Side-chain replacements in a nanobody designed against phosphoenolpyruvate guanylyltransferase

The starting design is a 126-residue nanobody that sits with its CDR2 loop against a helical surface of bacterial phosphoenolpyruvate guanylyltransferase and its CDR3 loop alongside one of the enzyme's strands. All structures and outcomes described here are computed predictions, not experimental measurements.

Target sequence: MNIWAIIPVKPLRDSKSRISHILSGDERAELTSYLMGRTIDVLSEVMAISRTLVVSRDPAALKIARQHGASTYGETEKQDLNLALTRASHIAAAQKANCVLVLPSDLPLLTVEDVEMMVDVASPAVRDGKSGYHFAGRYMVICTDQSAEGTNALLICPPTGFSFQYGPDSFRQHLAEAERLGMSKRIVYAAGIEFDIDTEEDWKAYQALQPQSILTN

Starting design: QVQLVESGGGSVQAGGSLRLSCAASGNTFSIYAMGWFRQAPGKEREGVAALFRLSGSTYYADSVKGRFTVSLDNAKNTVYLQMNSLKPEDTALYYCAALVYEINEETGDVRSKYYWGQGTQVTVSA

This is the structural model for those sequences.
């Protein structure tokens, strides 16, 4: 498989505003930079991920992405996230990617095992009959967040023709889009993907939890 | 159900080599990855090496890269850990683990489940 990972990144100073009462602006920027670099590094260890593309209008985010070996796509103006992802998916398809994997930059517990699971579930061996499923040409693997409202990992094959529905209730919206297109789909549950830092309680939980190993979760 | 049995632990002098084996039995067709963890006295358990069956991808802790090699015999459902250039810091109880992907037949939903062995002791003397 030839999969491009696509990571959309907001300007670093705009990140994690909901925890601004416990972390300074400099601390939030440092955390966001660390998490983005860590996410890129995890993806770089997965052989099926042939390229990681970071999409941002923030030159600082793009610089960090390049320092970690990712390709970058600089936006010159604020764009709708779904349009930016559509454009990135077309770039991947033009360079012969079979699939795209969309991940946020801020999954602090993400492991190599989590990404390998997304890829393995999408593999022809799993898709083509060892699990009892055979489907034509198009498929989706999706993992939601802890509240089952958003989308924290989205793998689509082929890269184009899917309408990204990031925004309110994106988990259900992405499931509806897959149904509209007649796609085969799999919902994956993985704690390292489901967990993100959104609230003070998440921040406290994160400080008590660290990614433990290649096989833990 | 999956059962894991480790073997090959023991005592060795620094600079020596050992080979650990972990044989999986039971419902092994749903195993997607196998690997090794270790726990030294007074320390937390840490991942050492893993191999994903389908992709063939391998992963190593930084402390063992270049010295340890993980391999898998698919026909025997057995994972091996070849440990070379052993150091006293490698002394630990080594656990085998298997990652099983469970697919719900009604919904198609996928979850992972880990199975663990009982551990085998590796002791490296100076």
């Amino acid at each position: 498989m030839n999969i491009w990972a696509i990571i959309p990144v907001k300007p670093l100073r705009d990140s994690k505003s909901r925890i601004s009462h416990i972390l300074s602006g400099d601390e939030r920027a440092e955390l966001t930079s660390y998490l983005m670099g860590r996410t890129i590094d995890v993806l770089s260890e997965v052989m099926a991920i042939s390229r990681t593309l970071v999409v941002s209008r923030d030159p600082a985010a793009l610089k960090i992405a390049r320092q970690h070996g990712a390709s970058t796509y600089g936006e010159t103006e604020k764009q709708d996230l779904n349009l930016a992802l559509t454009r990135a998916s077309h770039i991947a398809a033009a360079q012969k990617a079979n699939c795209v994997l969309v991940l946020p930059s801020d999954l602090p517990l993400l492991t190599v095992e989590d990404v390998e699971m997304m890829v393995d579930v999408a593999s022809p061996a799993v898709r083509d009959g060892k699990s009892g499923y055979h489907f034509a040409g198009r498929y989706m693997v999706i993992c939601t967040d802890q509240s089952a409202e958003g989308t924290n990992a989205l793998l689509i094959c082929p890269p184009t023709g899917f309408s990204f529905q990031y925004g309110p209730d994106s988990f259900r919206q992405h499931l509806a889009e897959a149904e509209r297109l007649g796609m085969s789909k799999r919902i994956v549950y993985a704690a390292g993907i489901e967990f993100d830092i959104d609230t003070e309680e998440d921040w406290k939980a994160y400080q008590a939890l660290q990614p433990q190993s290649i096989l833990t979760n | 159900q999956v059962q894991l049995v480790e073997s090959g632990g023991g005592s060795v002098q620094a600079g020596g080599s050992l080979r650990l084996s972990c044989a999986a039995s039971g419902n092994t067709f749903s195993i997607y990855a196998m690997g090794w963890f270790r726990q030294a006295p007074g320390k937390e358990r840490e991942g050492v090496a893993a191999l994903f069956r389908l992709s063939g991808s391998t992963y190593y802790a930084d402390s063992v890269k270049g010295r340890f090699t993980v391999s898998l015999d698919n026909a025997k459902n057995t994972v091996y850990l070849q440990m070379n250039s052993l150091k006293p810091e490698d002394t630990a109880l080594y656990y085998c683990a298997a990652l099983v992907y469970e697919i719900n037949e009604e919904t198609g939903d996928v979850r992972s489940k880990y199975y663990w062995g009982q551990g085998t002791q590796v002791t490296v003397s100076a």

Numbering is sequential along each chain and follows no antibody scheme. In CDR2, Ser55, Ser57 and Tyr59 hydrogen-bond to target Glu116, while Phe52 lies against target Glu113 and Glu116. In CDR3, Val110 pairs its backbone with target Ile187 and Tyr189, and Tyr101 rests on target Met117. The binder's Ala50 and framework Phe37 meet a target loop at Ile214 and Leu215, respectively. Each mutant is made from, and compared with, the best design so far, called the baseline.

The first mutant combines S57W and Y59W. Both original residues hydrogen-bond to target Glu116, and Tyr59 also contacts target Val112 and Glu45, bonding to the latter's backbone. Modeling suggests that the pair greatly loosens binding. No reliable pose emerges, but two bulky indoles probably cannot reproduce the arrangement of hydroxyls around the glutamate.

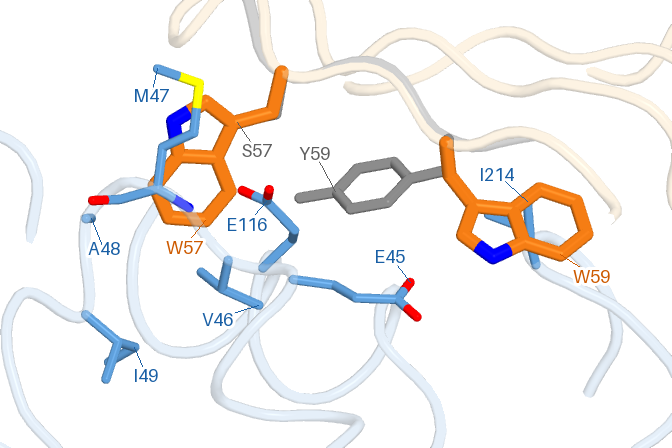
S57W and Y59W overlaid on the baseline pose near target Glu45, Met47 and Glu116, with old side chains gray, new ones orange and target residues blue. The close-ups each come from a single predicted structure, whose polar contacts are dashed; the text goes by what most predictions agree on, which may be fewer bonds.

A50F enlarges the CDR2 alanine that touches target Ile214. The replacement is predicted to be neutral for binding and is not kept. Phe50 meets the same isoleucine, so the site seems to have room for a ring without rewarding it.

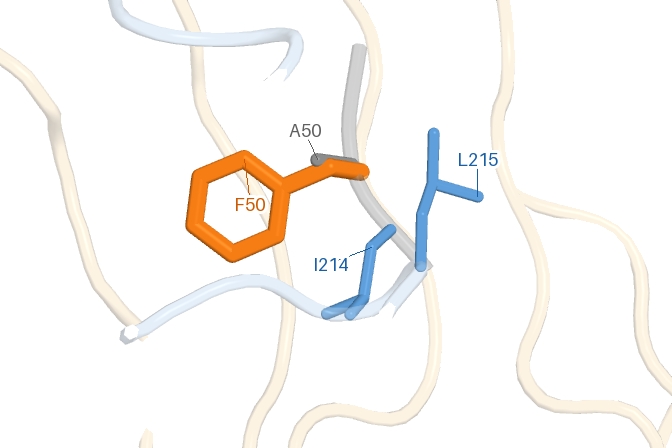
A50F beside target Ile214 and Leu215.

A50W changes the same Ile214 contact and comes with L54I, at a CDR2 leucine that grazes target Asp120 and Ser123. This mutant is expected to engage the target less strongly than the baseline. Its pose is uncertain. Tryptophan may exceed the space that accepts phenylalanine, although the two replacements are not separated here.

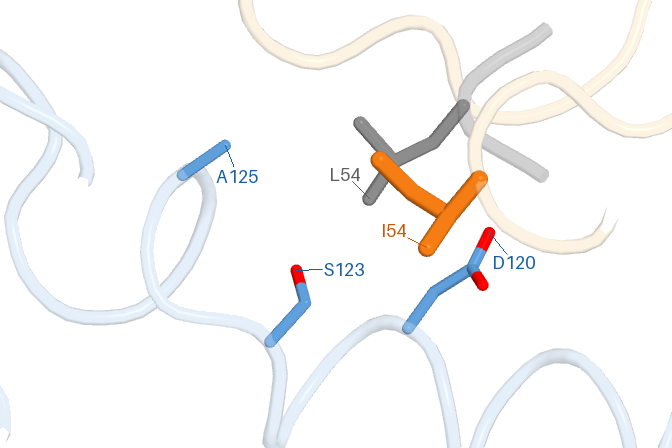
L54I near target Asp120, Ser123 and Ala125.

V110I and R111K alter the part of CDR3 that follows the strand. Val110 nestles against target Val121, Arg186 and Val188, and Arg111 lies on target Tyr189. This form is predicted to perform worse than the baseline. No dependable pose shows why, but the extra carbon of isoleucine might crowd a snug site, or lysine might cover the aromatic ring less well than arginine's flat guanidinium.

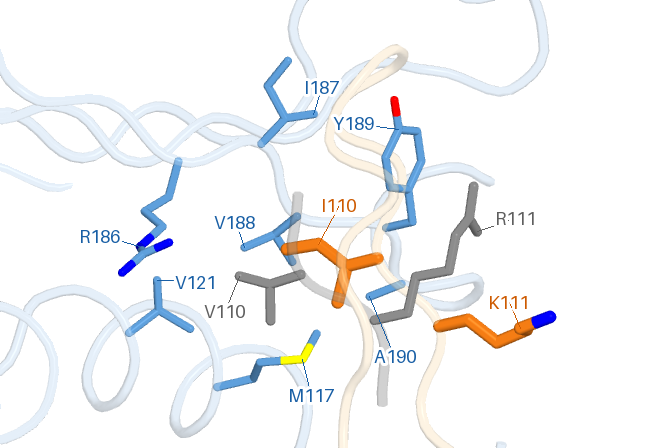
V110I and R111K overlaid on the baseline pose near target Val121, Val188 and Tyr189.

Y101F and I103V each trim a CDR3 side chain, the first resting on target Met117 and the second on target Arg186. The mutant's affinity is estimated to be far below that of the baseline. It cannot be placed with confidence, so whether the missing hydroxyl or the shorter aliphatic chain matters more remains open.

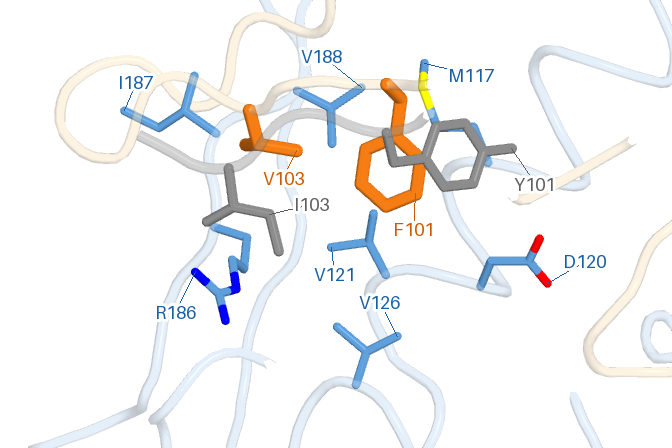
Y101F and I103V overlaid on the baseline pose near target Met117, Asp120 and Arg186.

G35D and Y59R introduce charges. Gly35, in CDR1, has no lasting target contact, whereas Tyr59 reaches target Glu45, Val112 and Glu116. Predicted binding deteriorates sharply, and no clear pose results. Arginine may be a poor substitute for the ring and its hydroxyl even beside acidic residues, and aspartate could also disturb the nanobody's own packing.

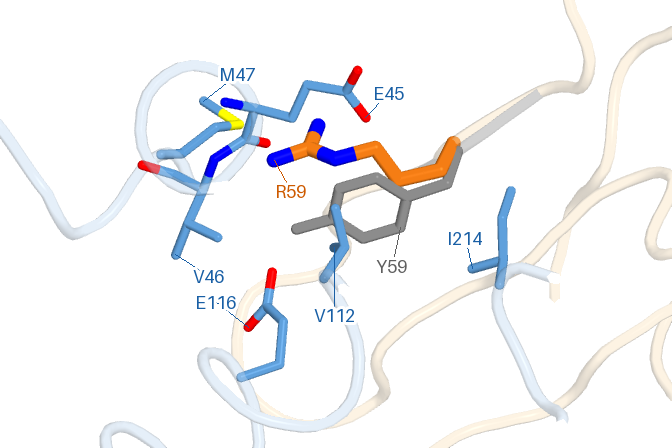
Y59R overlaid on the baseline pose near target Glu45, Val112 and Glu116.

V110I is next paired with R111Y, again changing the valine that lies along the target strand and the arginine on target Tyr189. The model suggests that this combination loosens binding severely, and it offers no trustworthy pose. Isoleucine is common to both mutants at these positions and is therefore suspect, but it is never tested alone.

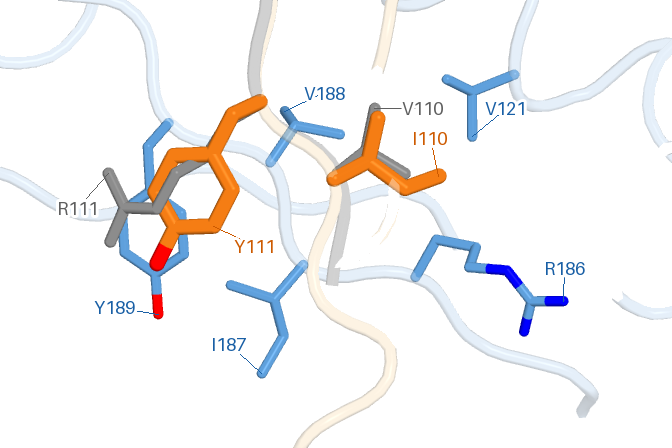
V110I and R111Y near target Val121, Val188 and Tyr189.

G108R places a long side chain on a CDR3 glycine whose backbone hydrogen-bonds to target Arg186. Applied to this binder, it is predicted to be highly detrimental, so the starting design remains the baseline. The pose is unresolved, but a large cation plausibly fits badly beside the positive charges of target Lys185 and Arg186.

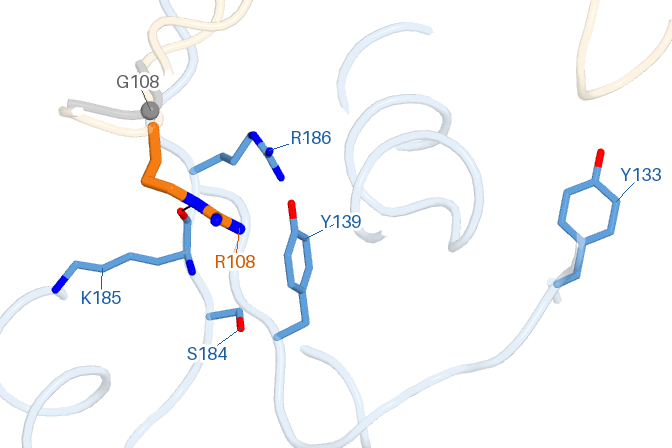
G108R near target Tyr133, Lys185 and Arg186.

T107S and G108A change that same Arg186-bonded glycine and its neighbor Thr107, which has no steady partner. The mutant is predicted to engage the target far more strongly and becomes the baseline. Ala108 packs against target Lys185 and forms a backbone hydrogen bond with target Ile187, which Ser107 only brushes. Elsewhere, binder Glu105 gains a salt bridge to target Arg186, and binder Ser112 meets target Met117. The pair appears to seat the loop more fully along the strand.

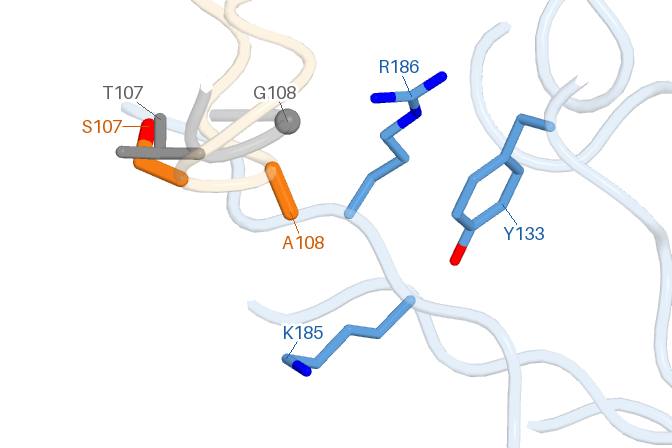
T107S and G108A near target Tyr133, Lys185 and Arg186.

L54I now comes with E102I. In this baseline Leu54 lies against target Asp120, while Glu102, in CDR3, makes no persistent contact. This form performs better in the prediction, and both replacements are carried forward. Ile54 touches target Val126 as well as Asp120, binder Ser57 reaches target Met47, and Ile102 still has no steady partner. The added hydrophobic contact at position 54 is a plausible cause, though an indirect effect of position 102 cannot be excluded.

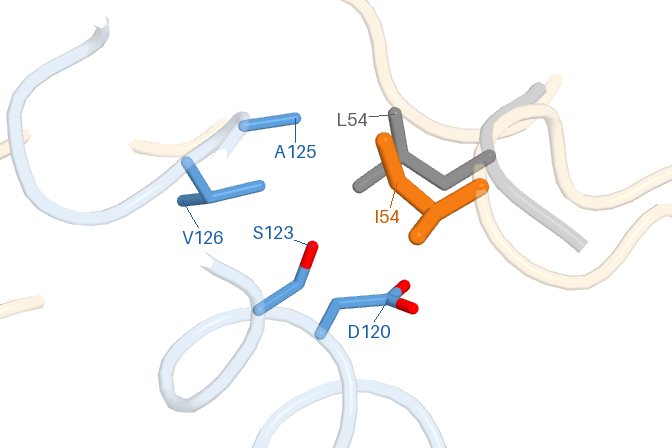
L54I near target Asp120, Ser123 and Val126.

A108G removes the methyl group from the alanine that contacts target Lys185 and pairs with target Ile187. Affinity is estimated to be far lower than that of the baseline. Gly108 merely skims target Arg186, binder Ile103 loses its packing on that arginine, and binder Val110 parts from target Val188. This single reversion isolates the alanine's contribution, which probably combines direct packing with restraint of a flexible backbone.

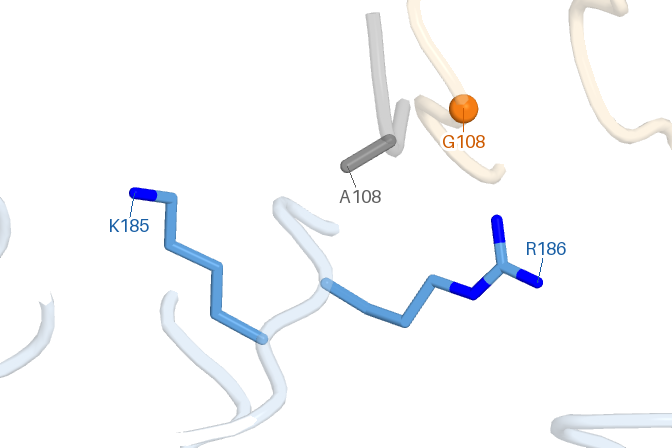
A108G beside target Lys185 and Arg186.

I54L and S107T restore two starting residues. Ile54 contacts target Asp120 and Val126, and Ser107 lightly touches target Ile187. Computed binding deteriorates greatly. Leu54 keeps only Asp120, Thr107 touches much as serine does, and binder Ser57, Tyr101 and Ile103 lose their packing on target Met47, Val121 and Arg186, respectively. Both loops may shift, but the cost cannot be assigned to either replacement.

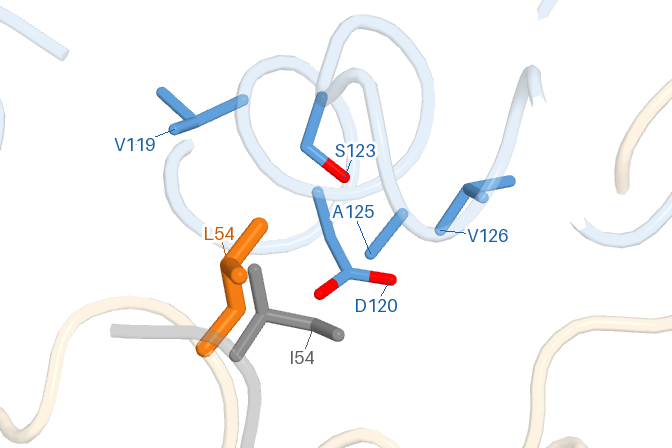
I54L near target Asp120, Ser123 and Val126.

Y101V shortens a CDR3 tyrosine that now spans target Met117, Asp120 and Val121 and hydrogen-bonds to the aspartate. The modeled complex suggests much looser binding. Val101 scarcely reaches Met117. Binder Tyr32 picks up packing and a hydrogen bond with Asp120, but binder Tyr114 loses its bond to target Glu113, and binder Ser57 leaves target Met47. Valine seems too short to cover this face of the helix.

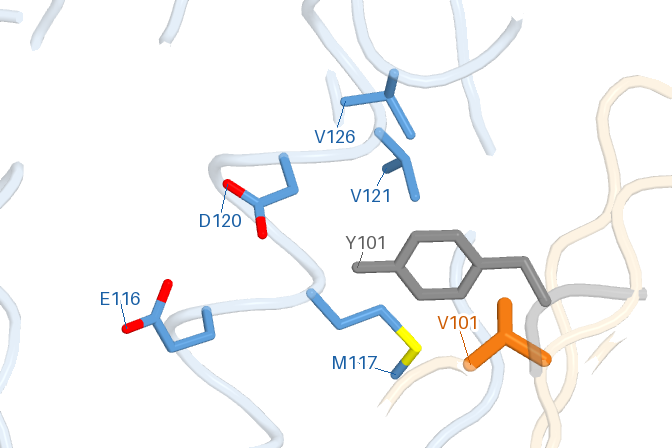
Y101V near target Met117, Asp120 and Val121.

Y59F removes only a hydroxyl. The tyrosine hydrogen-bonds to target Glu116 and the backbone of target Glu45, and packs against both as well as target Val112 and Leu215. The replacement is predicted to be detrimental. Phe59 retains only the packing on Glu45, while contacts elsewhere are both gained and lost. The hydroxyl probably holds the ring in place as well as supplying hydrogen bonds.

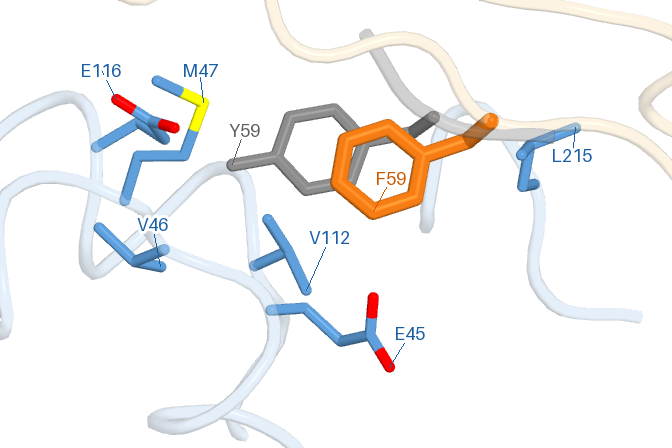
Y59F near target Glu45, Val112, Glu116 and Leu215.

S55P replaces a CDR2 serine that hydrogen-bonds to target Glu116. This mutant is expected to engage the target far less strongly than the baseline. Pro55 rests on target Met47 instead, binder Ser57 also loses its bond to Glu116, and binder Tyr101 switches its hydrogen bond from target Asp120 to the backbone of target Met117. Proline has neither a hydroxyl nor a backbone NH to donate, and it likely distorts the turn around the glutamate.

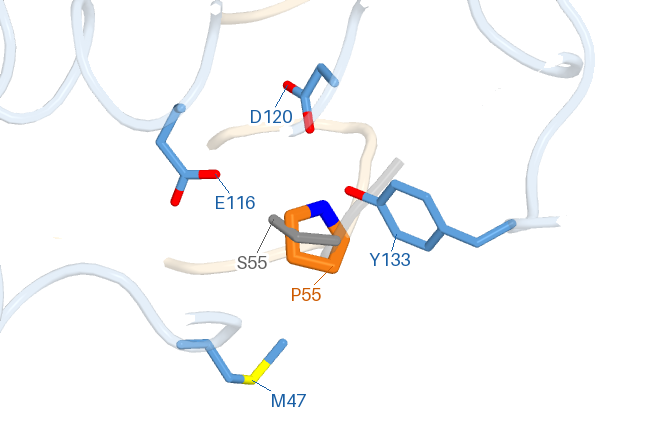
S55P near target Met47, Glu116 and Asp120.

Y32R changes a CDR1 tyrosine that only grazes target Asp120. Against the target, this form is predicted to perform better than the baseline, and it is kept. Arg32 lightly touches target Asp120 and Val126, while binder Ser57 leaves target Met47 and binder Tyr101 loses its hydrogen bond to Asp120. These contacts do not explain the gain, although general attraction to the acidic helix is a possibility.

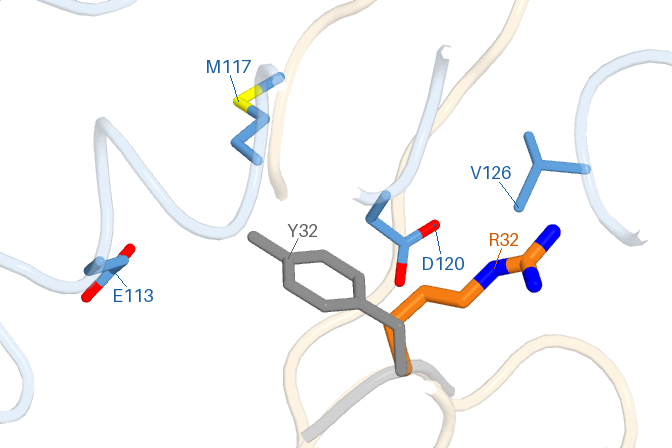
Y32R near target Glu113, Asp120 and Val126.

The best design overall carries Y32R, L54I, E102I, T107S and G108A. It is predicted to bind far better than the starting design, and its interface is modeled with confidence.

Final design: QVQLVESGGGSVQAGGSLRLSCAASGNTFSIRAMGWFRQAPGKEREGVAALFRISGSTYYADSVKGRFTVSLDNAKNTVYLQMNSLKPEDTALYYCAALVYIINEESADVRSKYYWGQGTQVTVSA

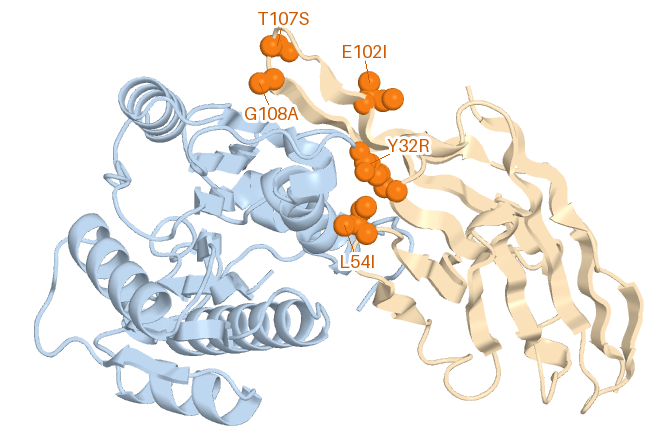
The final complex, with the target pale blue, the binder pale orange and the side chains that differ from the start shown as orange spheres.

On this target's helical surface, the predictions favor hydrogen-bond donors around Glu116, supplied by binder Ser55, Ser57 and Tyr59, with the tyrosine's hydroxyl intact. They also favor a large aromatic residue at binder position 101, covering target Met117, Asp120 and Val121. Binder Phe52 and Tyr114 contact target Glu113, and binder Phe37, Ala50 and Tyr114 meet target Ile214, though only Ala50 among these is varied. Arginine is preferred to tyrosine at binder position 32, while support for Ile54, Ile102 and Ser107 comes only from paired replacements.

Along the target strand from Lys185 to Tyr189, the predictions favor backbone pairing through a small alanine at binder position 108 and valine at 110, with binder Ile103 and Glu105 meeting target Arg186 and binder Arg111 lying on target Tyr189. In the binder they disfavor glycine or arginine at 108, proline at 55, phenylalanine at 59 and valine at 101. The paired mutants also argue against tryptophans in CDR2, trimming 101 and 103 together, adding charges at 35 and 59 together, and even conservative changes made jointly at 110 and 111.